Designing a minibinder against a bacterial TonB-dependent receptor plug domain-containing protein

Target sequence: MYKSFRLLLTLLIIWSLGCAAGQRAHRDRYLITADEIASVPQADTAWDLIRYLRPNLLDRDTRRTTGAAGGMPALVYINGSRSGFKHELKNISSAAIVEIKYIDGYEAGGKYGRDSAGGVFLITIK

Starting binder: SKDAELIRSVQMTAIDILLTDDPRERERLRRRADDLIFSMIQEGFSPEMVALANLAFRLALDQ

Predicted complex (target, then binder):
Amino acid sequence: MYKSFRLLLTLLIIWSLGCAAGQRAHRDRYLITADEIASVPQADTAWDLIRYLRPNLLDRDTRRTTGAAGGMPALVYINGSRSGFKHELKNISSAAIVEIKYIDGYEAGGKYGRDSAGGVFLITIK
Amino acid sequence: SKDAELIRSVQMTAIDILLTDDPRERERLRRRADDLIFSMIQEGFSPEMVALANLAFRLALDQ
Repeated sequence: MYKSFRLLLTLLIIWSLGCAAGQRAHRDRYLITADEIASVPQADTAWDLIRYLRPNLLDRDTRRTTGAAGGMPALVYINGSRSGFKHELKNISSAAIVEIKYIDGYEAGGKYGRDSAGGVFLITIK
Repeated sequence: SKDAELIRSVQMTAIDILLTDDPRERERLRRRADDLIFSMIQEGFSPEMVALANLAFRLALDQ
């Protein structure tokens, strides 16, 4: 009984994808919103969220550094407090995160100091 | 179009999961589903569409 209902619901969801084909949203490449976070429940950490949603931000610190393969890693701030560098993203549970904002290293220095040459991840948690 | 082909691939993969009992094949299809989600995000699909696709895959895997 419930198996037939579950199968019907599953087929209805699959069918509805075809009706909404081509739906697009303009997205800020430096902002990961709560709706986007909710769309990838398989992501367990801030690192995973960024890898799914904005993968280019994870290697931005090496791409922008002329001639240096190990440039300054991005800083990580949690609710306005400095938490560490890019690797700390693996320690932040996605379940706690409301949004993730990124500031490019060329723009970050005035507010976040010289350790911010690789950029800054600003993470808002619940 | 490219968007329509991607959505059709999502639909077909969800159906393949529904039709498959072999755990190894279901794990392969789960990995394929993850790749399709990544592709939808990179093509600029809305969060609502991505969530709907993920829901379809979760429901199919739960069968």

Every structure and every effect on binding described here comes from computation, not from experiment.

1. Problem: The binder's Gln42, in helix 2, hydrogen-bonds to the backbone of the target's Tyr52 and touches Pro55. Its Pro47, opening helix 3, rests against the target's Asp35 and Glu36. What does Q42I/P47K do? Solution: It ranks far worse than the starting design, with no reliable binding mode. Lysine might seem to suit the acidic pair, but losing proline's rigidity or glutamine's polar tip may outweigh that.

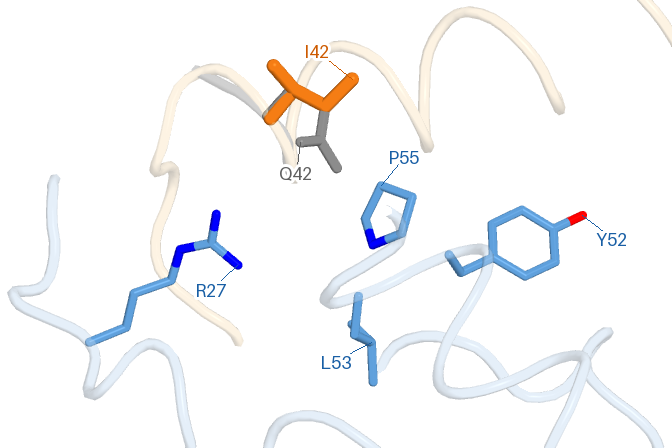
Q42I overlaid on the earlier pose near the target's Tyr52 and Pro55, with the old side chain gray, the new one orange and target residues blue. Only one of the repeated predictions is pictured each time, with dashes for its possible hydrogen bonds; the description keeps to bonds found in a majority of the models.

2. Problem: The binder's Leu52, in helix 3, lies against the target's Ile13, Ser16 and Leu17. How does Q42Y/L52S fare, again replacing the glutamine beside the target's Tyr52? Solution: The modelled interface deteriorates, so the starting design stays. The new tyrosine finds no lasting partner, and serine only grazes the target's Ile13 and Leu17. A small polar residue probably leaves this hydrophobic patch poorly covered.

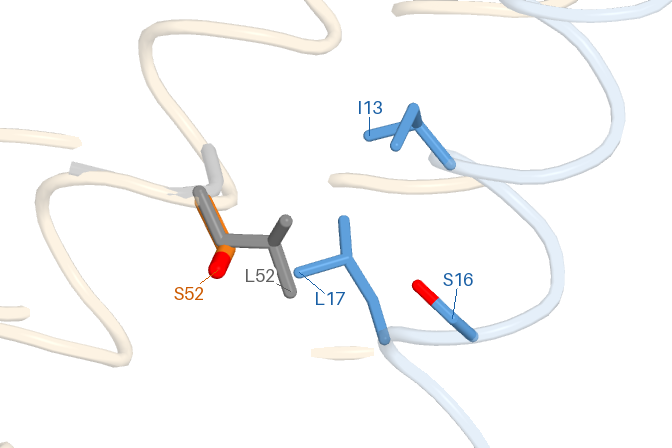
L52S beside the target's Ile13, Ser16 and Leu17.

3. Problem: The backbone of the binder's Glu43, ending helix 2, hydrogen-bonds to the target's Arg24, while Leu59 in helix 3 touches the target's Thr10 and Ile13. What follows from E43P/L59I? Solution: The pair is predicted to impair binding severely, and its placement is uncertain. Proline lacks a backbone NH and isoleucine branches close to the main chain, so either could strain its helix.

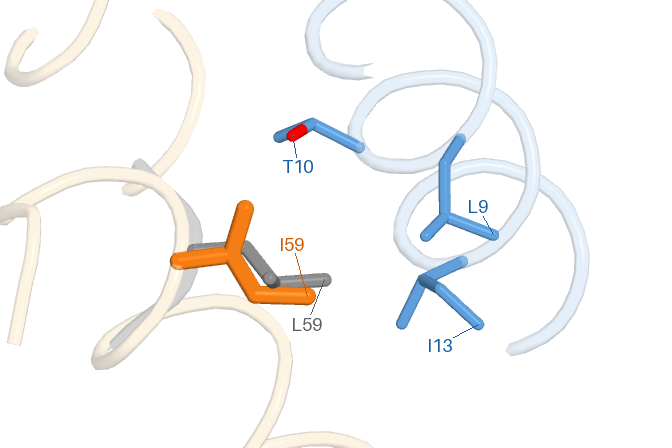
L59I overlaid on the earlier pose near the target's Thr10 and Ile13.

4. Problem: The binder's Ile7, in helix 1, meets the target's Leu17, and Asp34 in helix 2 hydrogen-bonds to the target's Gln42 and Tyr52. Where does I7Y/D34M land? Solution: It scores far below the starting design and yields no dependable complex. Methionine cannot reproduce aspartate's hydrogen bonds, and tyrosine may crowd the target's helix.

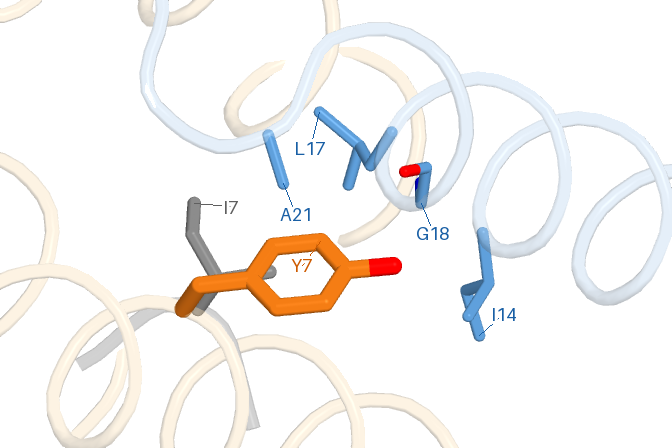
I7Y near the target's Ile14, Leu17 and Ala21.

5. Problem: The binder's Phe38, in helix 2, leans on the target's Tyr52 and Pro55, and Met49 in helix 3 touches the target's Ala20 and Gln23. What is the effect of F38K/M49F? Solution: The modelled interface improves, making this the running best. Phe49 covers the target's Leu17, Ala20 and Ala21, while Lys38 keeps contact with Tyr52 despite the target's like-charged Arg51 nearby. The binder's Asp34 now also nestles against that tyrosine, though its Gln42 loses its contacts with the target's Tyr52 and Pro55. Extra hydrophobic burial by the new ring is a plausible reason, but neither mutation is tested alone.

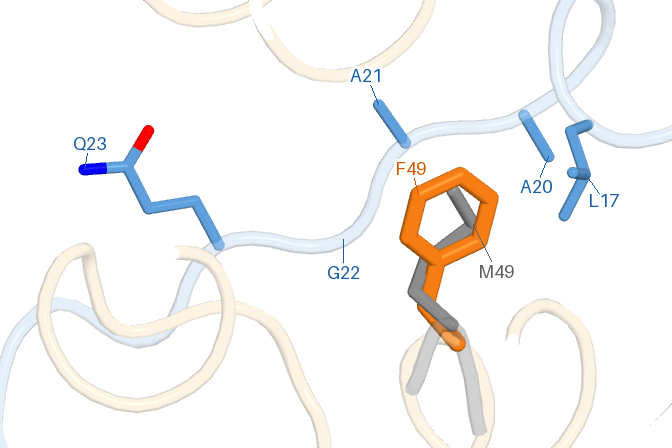
M49F among the target's Leu17, Ala20, Ala21 and Gln23.

6. Problem: In the running best, Asp3 of helix 1 has no consistent target contact, and Ala51 of helix 3 sits against the target's Ser39. How does D3E/A51G compare? Solution: Predicted affinity is much lower. Glu3 forms a salt bridge with the target's Arg24, but Gly51 hardly reaches Ser39. Glycine removes a packing methyl group and tends to loosen helices, which may cost more than the salt bridge returns.

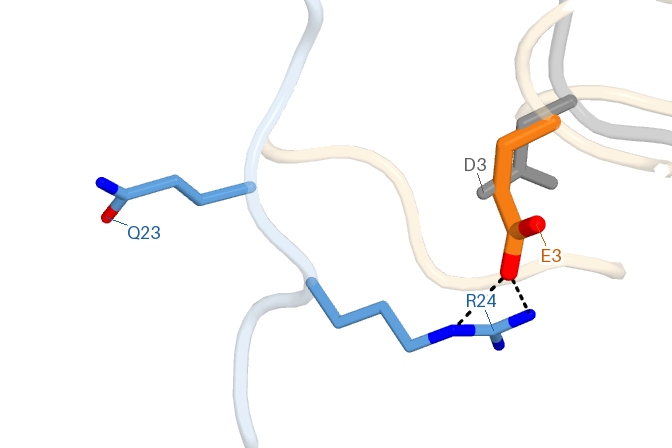
D3E near the target's Gln23 and Arg24.

7. Problem: The binder's Ala51 touches the target's Ser39, and neighbouring Leu52 covers the target's Ile13 and Leu17. What happens with A51D/L52M? Solution: This step ranks far worse, leaving no trustworthy pose. Aspartate is costly to bury and a poor helix former, while flexible methionine may fill the hydrophobic patch less snugly.

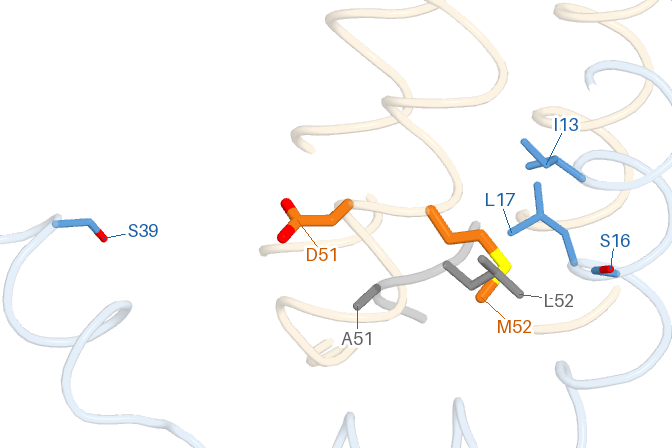
L52M and A51D facing the target's Ile13, Leu17 and Ser39.

8. Problem: The binder's Lys38 lies along the target's Tyr52, close to Arg51, while Asp62 at the end of helix 3 just brushes the target's Arg6. What comes of K38R/D62Q? Solution: The pair is predicted to improve binding and becomes the running best. Arg38 has the same neighbours as lysine, and the backbone of Gln62 hydrogen-bonds to the target's Arg6. Arginine's flat tip may suit the tyrosine ring, or glutamine may steady the helix end, but their shares cannot be separated.

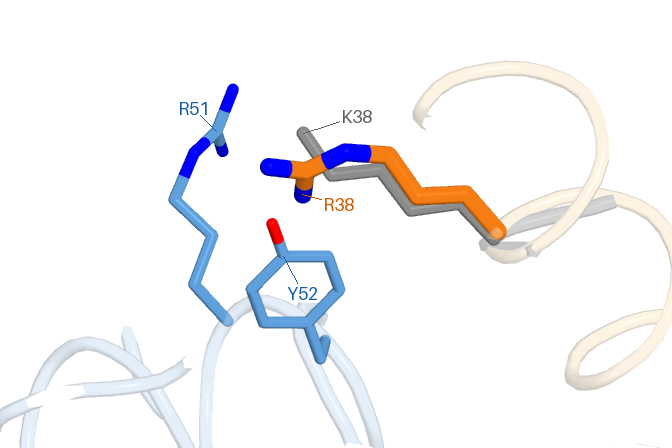
K38R beside the target's Arg51 and Tyr52.

9. Problem: The binder's Ile7 now touches the target's Leu17 and Ala21, and Ala51 still faces the target's Ser39. Does I7V/A51R change anything? Solution: The ranking is about the same, and the design from step 8 is kept. Both new residues retain those partners, although the binder's Gln62 loses its hydrogen bond. Valine seems large enough, and arginine can probably contact the serine with its stem while its charge stays in solvent.

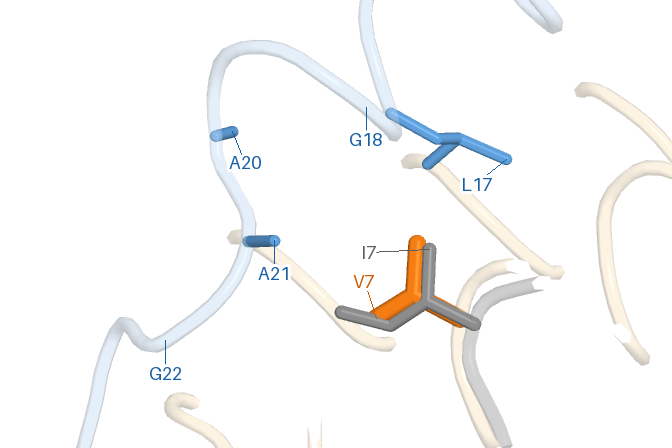
I7V near the target's Leu17 and Ala21.

10. Problem: The binder's Gln11, in helix 1, hydrogen-bonds to the backbone of the target's Ile14 and lies against Ile14 and Leu17. How does Q11R/A51R do, again replacing the alanine by the target's Ser39? Solution: Predicted affinity hardly moves, so the running best stands. Arg11 preserves glutamine's contacts and adds the target's Gly18, while Arg51 stays on the serine. A long hydrogen-bond donor appears sufficient at position 11.

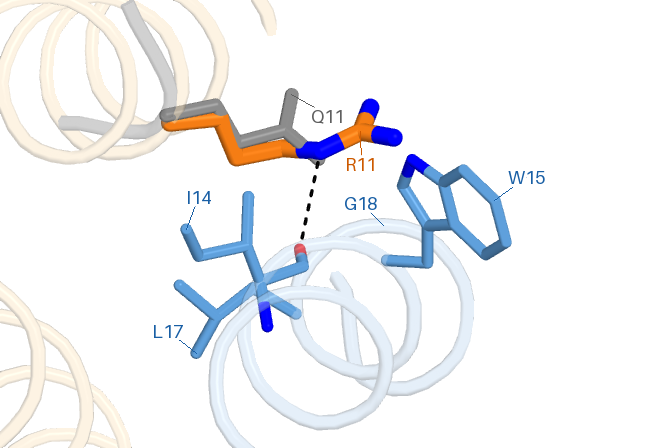
Q11R alongside the target's Ile14, Leu17 and Gly18.

11. Problem: The binder's Arg8, in helix 1, has no regular partner on the target, whereas Ala51 has Ser39. What does R8A/A51R bring? Solution: It scores level with the running best and is not adopted. Ala8 likewise stays clear of the target, and the binder's Arg51 reaches the target's Ala38 as well as Ser39. Three ties containing A51R suggest that it is tolerated without being useful.

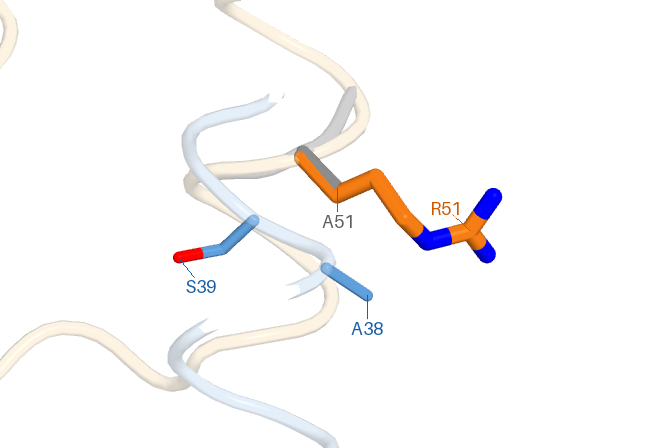
A51R next to the target's Ala38 and Ser39.

12. Problem: The binder's Leu18, in helix 1, contacts the target's Leu7 and Thr10, and Ile41 in helix 2 fits against the target's Tyr52 and Leu53. How does L18M/I41F rank? Solution: Far worse, with no convincing docked arrangement. Both positions remain hydrophobic, so shape is the likely issue, perhaps because phenylalanine overfills the space that isoleucine occupies.

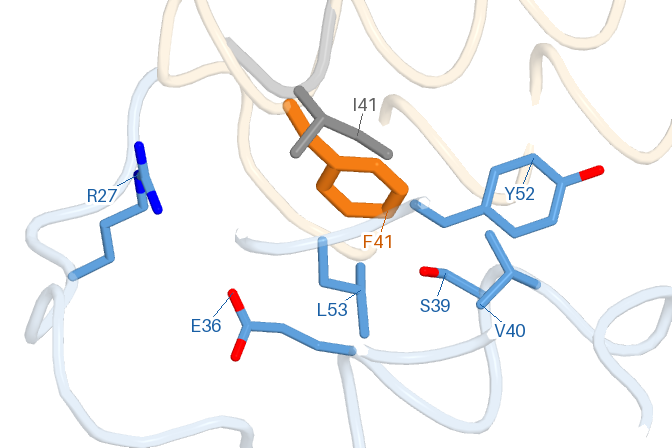
I41F near the target's Val40, Tyr52 and Leu53.

13. Problem: Early in helix 3, the binder's Pro47 touches the target's Asp35 and Glu36, and Val50 touches the target's Ser39. What does P47L/V50L do? Solution: The modelled interface deteriorates sharply, and the binder's position becomes unclear. Two larger side chains may push the helices apart. Step 1 also removes this proline, hinting that it matters, though both steps include another mutation.

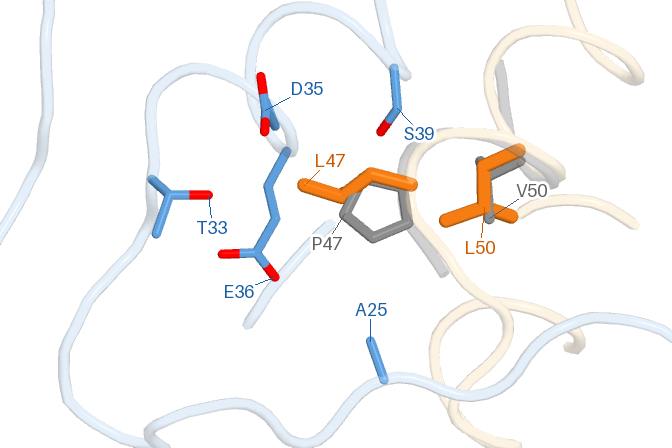
P47L and V50L overlaid on the earlier pose near the target's Asp35, Glu36 and Ser39.

14. Problem: In the current running best, Asp3 forms a salt bridge with the target's Arg24, and Ile7 meets the target's Leu17 and Ala21. What is the result of D3Q/I7V? Solution: Predicted affinity is lower. Val7 keeps both contacts, but Gln3 only skims the arginine. Since I7V is part of a tie in step 9, the lost charge pair is the likelier cause.

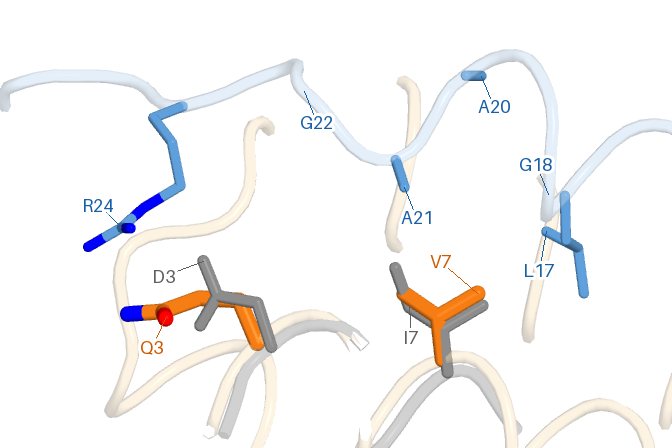
I7V and D3Q with the target's Leu17, Ala21 and Arg24.

15. Problem: The binder's Phe45, in the loop between helices 2 and 3, rests on the target's Gly22. Its Asn54, in helix 3, hydrogen-bonds to the target's Gln42 and the backbone of Ser39. How does F45S/N54Q fare? Solution: It scores far below the running best, and no pose is credible. Serine gives up the ring's packing, and glutamine's extra carbon may misplace the amide.

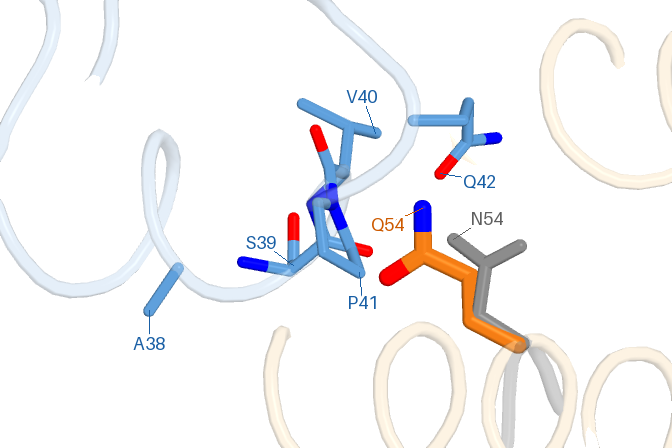
N54Q overlaid on the earlier pose near the target's Ser39 and Gln42.

16. Problem: The binder's Ile37, in helix 2, lightly touches the target's Val40 and Gln42, while Phe45 lies over the target's Gly22. What about I37R/F45Y? Solution: The pair is predicted to impair binding greatly, without a well-defined complex. Those slight contacts do not explain so large a loss. A charge or hydroxyl in a sheltered spot might disturb the binder's own fold.

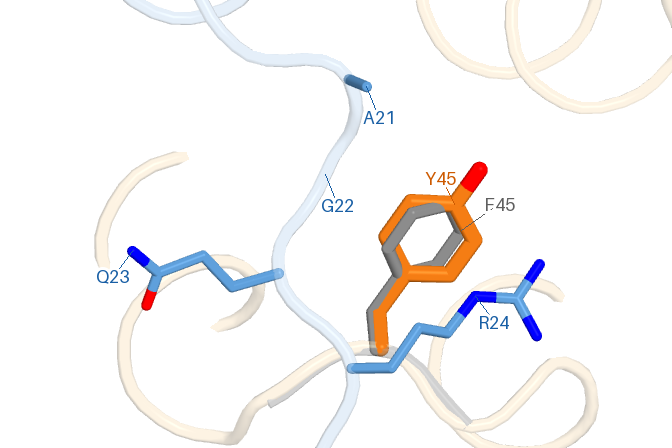
F45Y overlaid on the earlier pose near the target's Gly22.

17. Problem: The binder's Ile41 sits against the target's Tyr52 and Leu53, and Asn54 hydrogen-bonds to the target's Ser39 and Gln42. Where does I41E/N54Q come out? Solution: It ranks much worse, and the binding mode is unresolved. Glutamate puts a charge against a hydrophobic surface. N54Q also appears in step 15, so either mutation could be responsible.

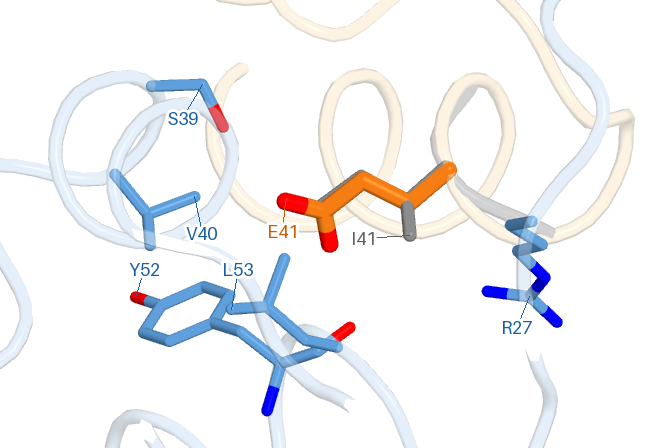
I41E overlaid on the earlier pose near the target's Tyr52 and Leu53.

18. Problem: The binder's Glu43 hydrogen-bonds through its backbone to the target's Arg24, and Ala51 touches the target's Ser39. What does E43K/A51D do? Solution: Predicted affinity is far lower, with no secure placement. Lysine brings a positive charge toward the arginine. Aspartate at position 51, also present in step 7, may be unwelcome so near the target's acidic Asp35 and Glu36.

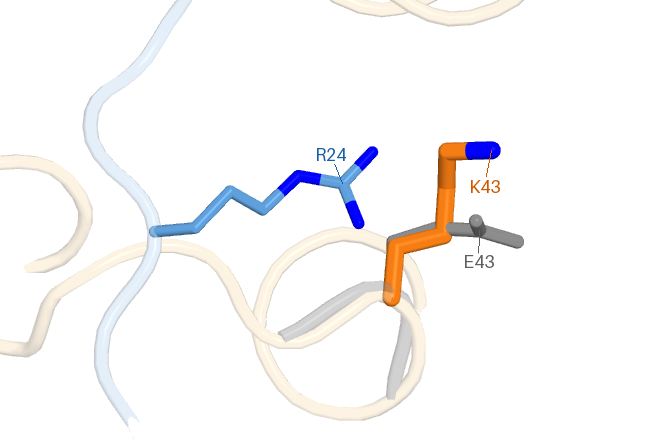
E43K overlaid on the earlier pose near the target's Arg24.

The overall best is the design from step 8, which carries F38R/M49F/D62Q. It ranks better than the start, and its interface is predicted with confidence.

Final binder: SKDAELIRSVQMTAIDILLTDDPRERERLRRRADDLIRSMIQEGFSPEFVALANLAFRLALQQ

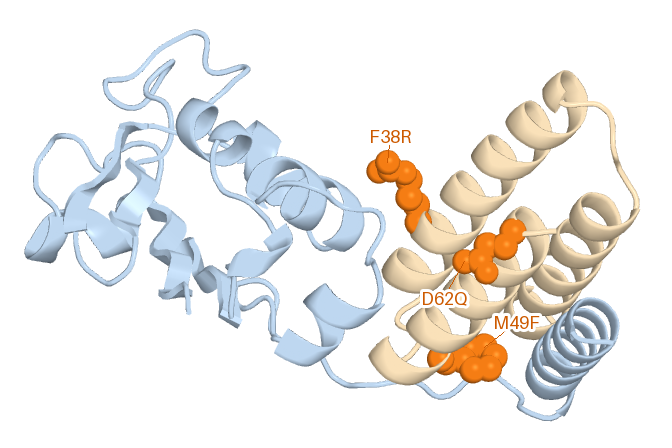
The final complex, with the target pale blue, the binder pale orange and the side chains that differ from the start as orange spheres.

The predictions favor a binder that covers the target's helix from Leu7 to Leu17 with hydrophobic side chains at positions 7, 14, 15, 18, 52, 55 and 59, plus phenylalanine at 49 reaching Ala20. Against the target's Tyr52 and Leu53, they favor isoleucine at binder position 41, flanked by arginine at 38 and a hydrogen-bonding aspartate at 34. The preferred polar contacts also include aspartate at 3 for the target's Arg24, a long donor at 11 for the backbone of Ile14, and asparagine at 54 for Ser39 and Gln42. Glutamine at 62 accompanies one of the gains.

Because every step pairs two mutations, the cautions are inferences. The predictions favor keeping the binder's stretch from Glu43 to Pro47 intact, and avoiding glycine or aspartate at 51, a small polar residue at 52, a ring or charge at 41, and a longer amide at 54. Valine at 7, alanine at 8 and arginine at 11 or 51 appear tolerated, but bring no predicted gain.